The target is polyphosphate kinase from Rhodobacterales.

Target sequence: MRTLAAIALICSGSAAQAHPHIFIDAGLTAIVDETGRLQAIKVTWAYDAFYSLLVTEDAGLDSDGNAVLTKDEEAQLRGFDMQWIEGYNGDLVARLDGQPLELSGPRDATLVMREGRLVTTHVRDVVGAPELIGHSLSMKPYDPTYYTSYDVTLNVNVQGLDGCTIARNLPDLDAGMKELQGALSKLGRDQDAIEEGFPEVGEAFATEVEITCAPR

Starting minibinder sequence: MSEELYQEMLNIIEEAAKEDTAMEMFDKFMELQKKLLDELKTKISEEELHKARGQHIMEFIRKLAEIYS

All structures and binding effects described here are computed predictions, not measurements.

## F26D and H50N

Binder F26 lies against target M177, L180, Q181 and L184, while binder H50 meets target L170, P171 and L173 and hydrogen-bonds to the P171 backbone. What do F26D and H50N do together?

Predicted affinity falls sharply, and the starting design is kept. The variant cannot be placed reliably on the target. Putting a charge into a largely hydrophobic patch is a plausible cause, but either mutation could contribute.

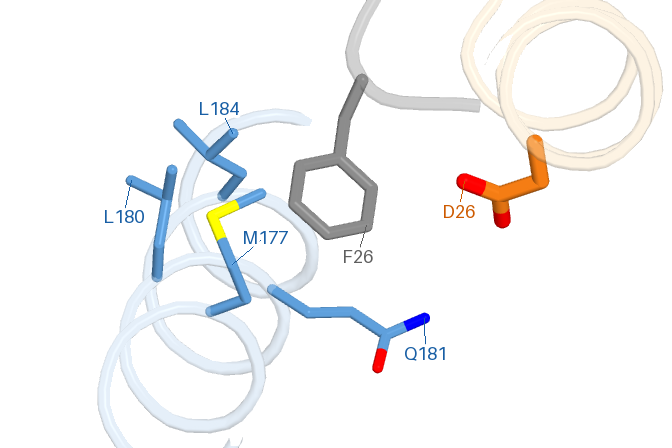
F26D overlaid on the earlier pose, with the old side chain gray, the new one orange, and target M177, L180, Q181 and L184 blue. These views use one predicted model apiece and draw its polar contacts as dashes; some don't hold up in repeat predictions, and the text doesn't count them.

## I61E

Binder I61, on helix 3, nestles among target Y146, L180, F198 and F205. How does I61E fare?

It ranks about the same and is not adopted. Glutamate keeps these contacts except F198, so its carbon stem may partly substitute for isoleucine.

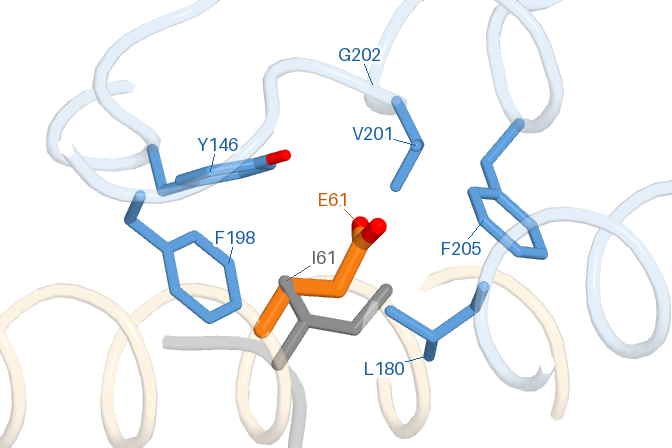
I61E among target Y146, L180, F198 and F205.

## E8K

On binder helix 1, E8 makes no lasting contact with the target. What follows from reversing its charge with E8K?

Predicted affinity rises, making this the best design so far. K8 has no lasting target contact either, so contacts do not explain the gain.

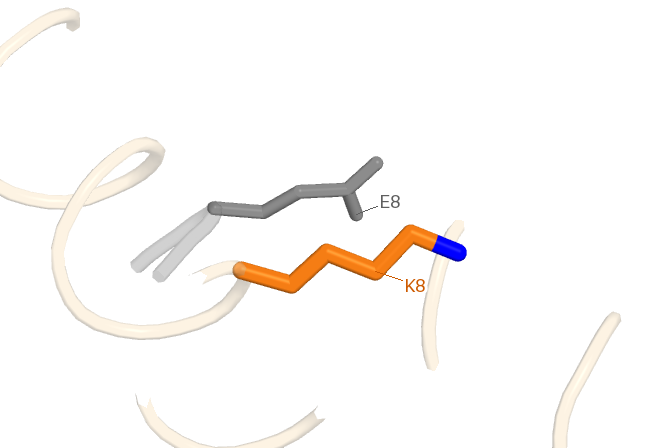
E8K, with the old binder overlaid on the new pose and no target residue near enough to draw.

## M23N

Binder M23, on helix 2, rests against target Q181, L184 and S185. What does the smaller, polar side chain of M23N do?

The ranking hardly moves, and methionine stays. N23 hydrogen-bonds to the backbone and side chain of target S185, and binder I61 gains contact with target V201. These interactions may offset the lost packing.

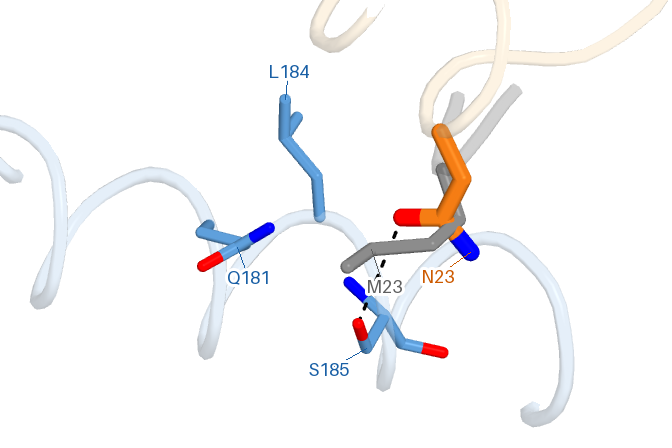
M23N beside target Q181, L184 and S185.

## K51L and F60R

Binder K51 only grazes target D151, as binder F60 does target L180. How does a variant with K51L and F60R compare?

It ranks far lower and is dropped. No dependable bound arrangement emerges, and the faint original contacts do not explain why. Arginine at position 60 might disturb the binder's own fold, though neither mutation is tested alone.

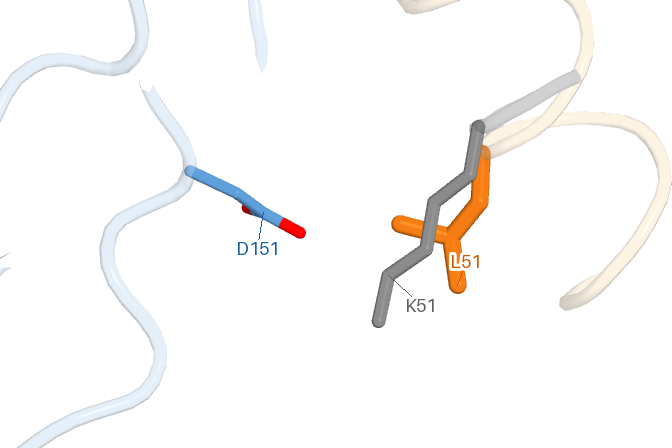
K51L overlaid on the earlier pose, near target D151.

## L10M and M23N

Binder L10 has no consistent target partner, whereas binder M23 contacts target Q181, L184 and S185. What happens when L10M accompanies M23N?

Predicted affinity is essentially unchanged, and neither is kept. N23 now only brushes those residues, and binder I61 loses target F198. Close packing at position 23 appears dispensable.

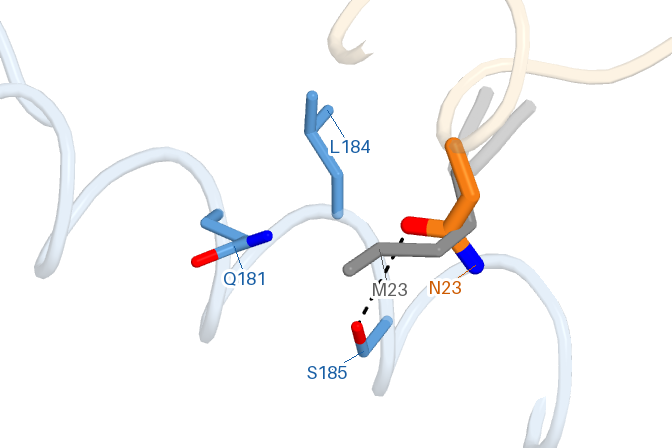
M23N with target Q181, L184 and S185.

## S69I

The binder's terminal residue, S69, lightly touches target F198. What is the effect of making it hydrophobic with S69I?

The variant ranks level with the best design so far, which stands. Isoleucine also just skims F198, perhaps burying too little surface to matter. Elsewhere, binder Y68 gains target I194, and binder R62 loses its hydrogen bond to target H21.

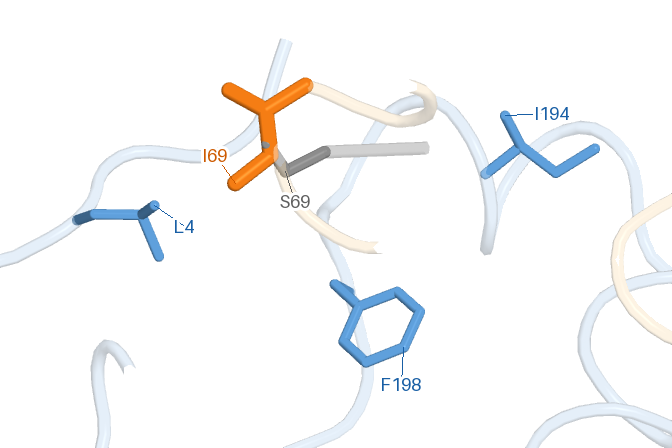
S69I near target L4, I194 and F198.

## Y6F and R62S

Binder Y6 has no persistent target contact. Binder R62 hydrogen-bonds to target H21 and lies against H21, Y146 and Y147. Where do Y6F and R62S take the design?

The variant is predicted to bind more tightly, and both mutations carry forward alongside E8K. F6 has no persistent contact here, and S62 scarcely reaches H21, but the binder shifts. Its M58 trades target F205 for H21 and F23, and its F60 settles on target L180. Binder I61 and Y68 lose target F198 and L187, respectively. Removing the long arginine may allow a better fit, although the credit cannot be divided between the mutations.

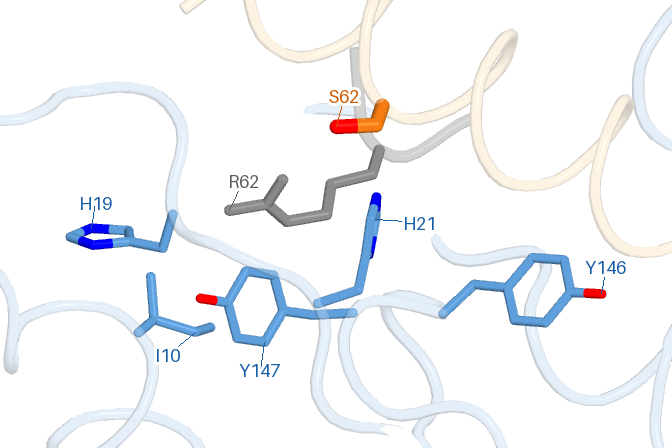
R62S near target H19, H21, Y146 and Y147.

## M23N and R53I

Binder M23 sits on target Q181, L184 and S185, while binder R53 leans on target L173 and forms a salt bridge with D174. What comes of pairing M23N with R53I?

Predicted affinity falls, so both are discarded. I53 retains L173 but cannot form the bridge, N23 makes only glancing contact, and binder F60 leaves target L180. Because M23N was neutral in an earlier design, the missing salt bridge is the likelier cause.

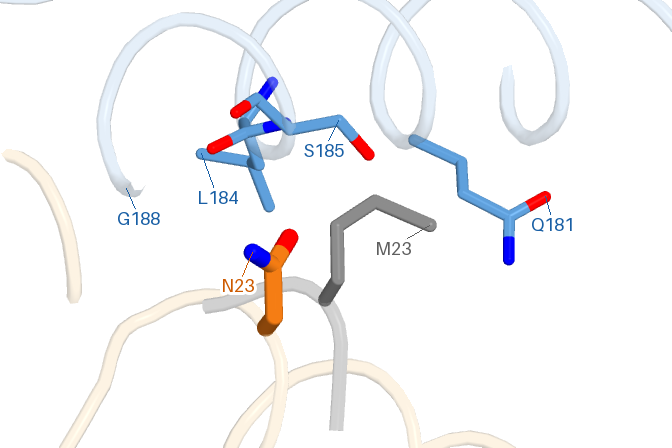
M23N alongside target Q181, L184, S185 and G188.

## I61V

Binder I61 now touches target Y146, L180 and F205. What does trimming one carbon with I61V do?

This variant is predicted to bind more weakly, and isoleucine stays. Valine keeps Y146 and L180 but exchanges F205 for target V201, while binder E59 gains target H21. Both isoleucine and the tolerated glutamate reach F205, suggesting that length matters here more than hydrophobicity alone.

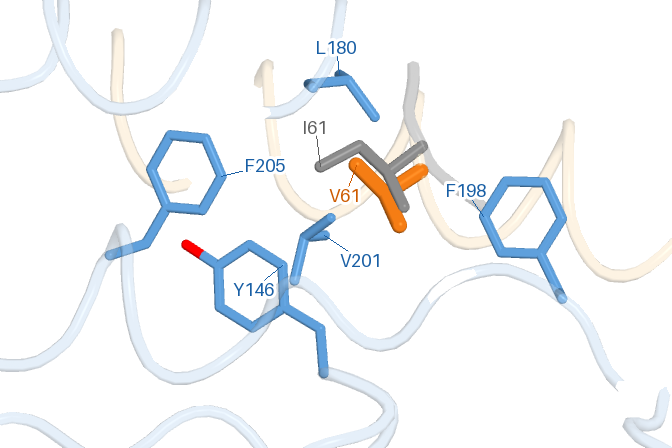
I61V among target Y146, L180, F198, V201 and F205.

## H50Y

Binder H50 fits against target L170, P171 and L173, with a hydrogen bond to the P171 backbone. How does the larger ring of H50Y perform?

The ranking holds steady, and histidine is retained. Tyrosine reproduces the contacts and the hydrogen bond, probably because it too combines an aromatic ring with a donor group.

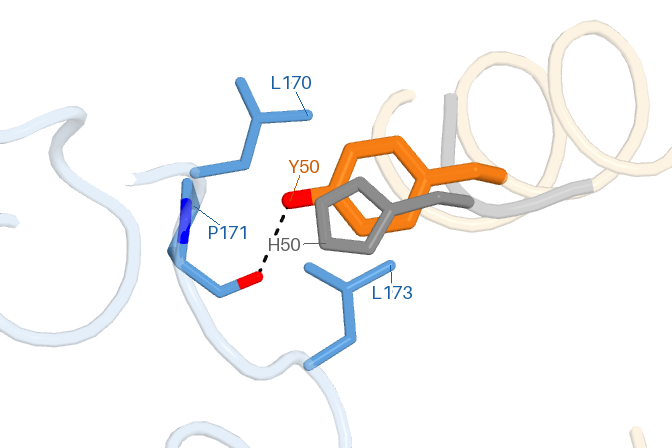
H50Y beside target L170, P171 and L173.

## E59M

On binder helix 3, E59 makes marginal contact with target H21. What does E59M change?

Predicted affinity rises, and this becomes the best design so far. M59 lies against target H21 and F23, whose rings likely suit a flexible, nonpolar side chain better than a carboxylate. Binder M1 and F6 also gather on F23, and binder K51 forms a salt bridge with target D25. In exchange, binder M58 releases H21 and F23, and binder F60 releases target L180.

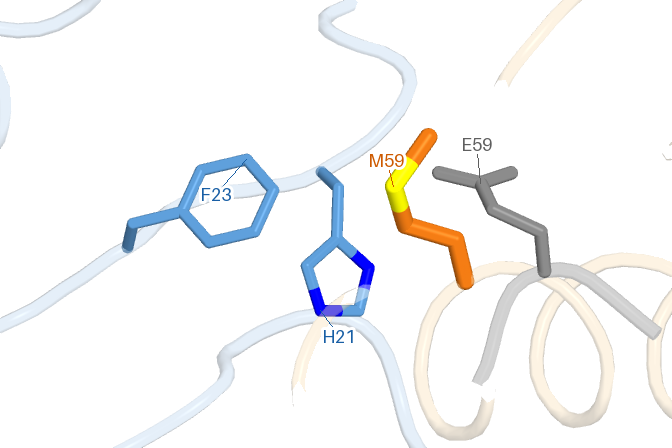
E59M with target H21 and F23.

## M23N in the updated design

Binder M23 still contacts target Q181, L184 and S185. How does M23N behave with M59 in place?

Once again predicted affinity is about the same, and the mutation is left out. N23 hydrogen-bonds to the S185 backbone, supporting the idea that this site accepts polar as well as nonpolar side chains.

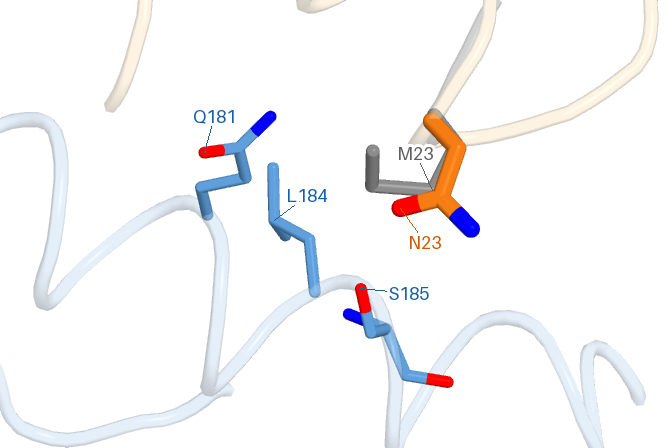
M23N next to target Q181, L184 and S185.

## K51I

Binder K51 now pairs its charge with target D25 and rests on target D151. Where does K51I rank?

It comes out roughly level, so lysine remains. I51 loses the salt bridge and only brushes target D151 and T153. The bridge seems to add little, possibly because water solvates these charges about as well.

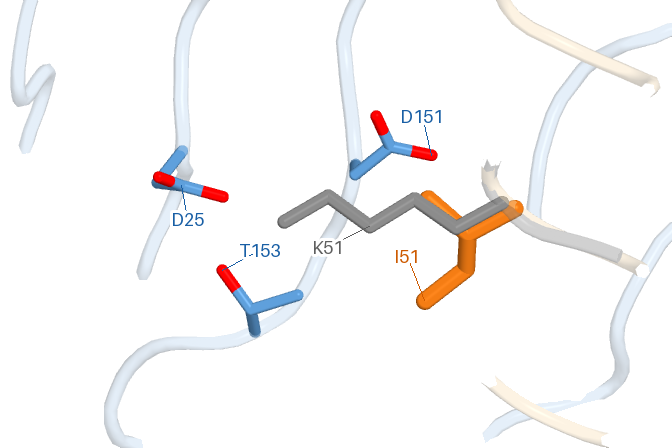
K51I near target D25, D151 and T153.

## F29M and R53L

Binder F29 touches target M177, and binder R53 contacts target L173 while bridging to D174. What results from F29M with R53L?

The variant ranks lower and is set aside. M29 has no lasting target contact, L53 keeps only L173, and binder I61 gains target V201. Both variants that replace R53 lose ground, which points to the D174 bridge, but the lost F29 contact could also matter.

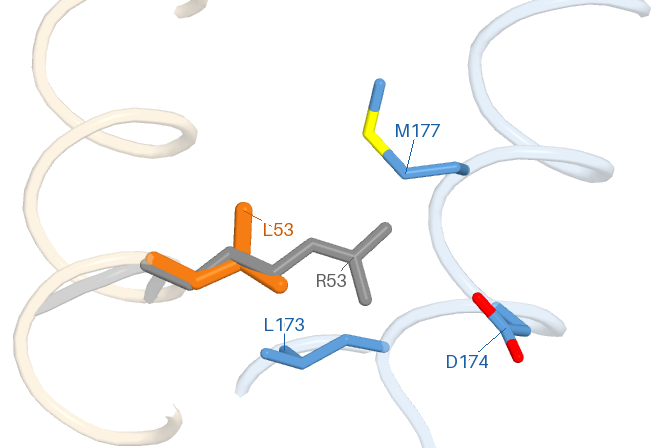
R53L beside target L173, D174 and M177.

## H50I and S62F

Binder H50 meets target L170, P171 and L173, and binder S62 now meets target Y146. They hydrogen-bond to the backbones of P171 and Y146, respectively. What happens with H50I and S62F?

Predicted affinity falls steeply, and neither mutation is kept. Both hydrogen bonds disappear. I50 holds only L170, while F62 spreads over target H21, Y146, Y147 and S149. Binder M1 loses target F23, and binder K51 loses target D25 and D151. Poorer anchoring at position 50, crowding at 62, or both may be responsible.

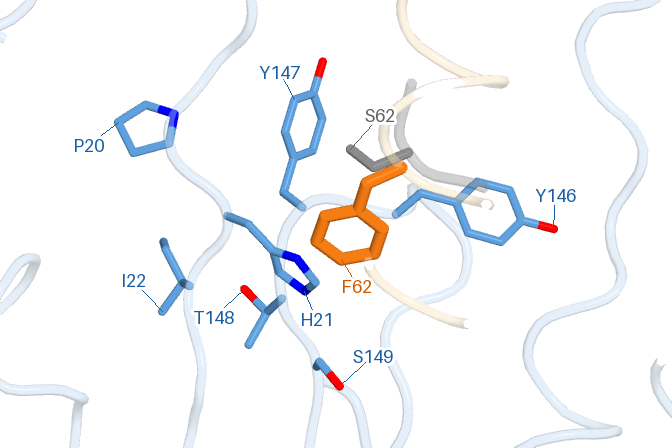
S62F among target H21, Y146, Y147 and S149.

## What the predictions favor

The best design overall carries Y6F, E8K, E59M and R62S, and ranks far higher than the start.

Final sequence: MSEELFQKMLNIIEEAAKEDTAMEMFDKFMELQKKLLDELKTKISEEELHKARGQHIMMFISKLAEIYS

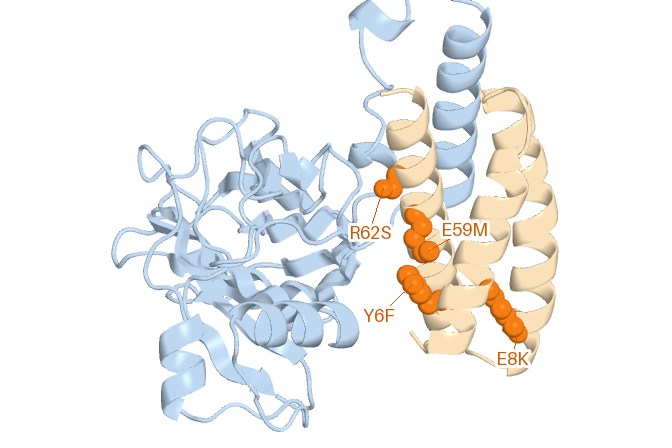
The final complex, with the target pale blue, the binder pale orange, and side chains that differ from the start as orange spheres.

The predictions favor a broad hydrophobic face on binder helices 2 and 3. Binder F26, F29 and M30 cover target M177, with F26 extending to L180 and L184. Binder I57, M58 and I61 surround target F205, and binder L64 and A65 meet target F198, though most of these positions are untested. Position 61 appears to need enough length to reach F205.

Around that face, the favored binder side chains are a hydrogen-bonding ring at 50 for target P171, arginine at 53 for target D174, and methionine at 59 for target H21 and F23. Serine at 62 is favored together with phenylalanine at 6, and lysine at 8 helps without evident contact. Binder positions 23, 51 and 69 tolerate the single mutations tried.

The predictions argue against shortening binder I61 to valine. With less certainty, since the evidence comes from paired mutations, they also argue against charges at 26 or 60, aliphatic replacements at 53, losing the ring at 50, and a bulky aromatic at 62.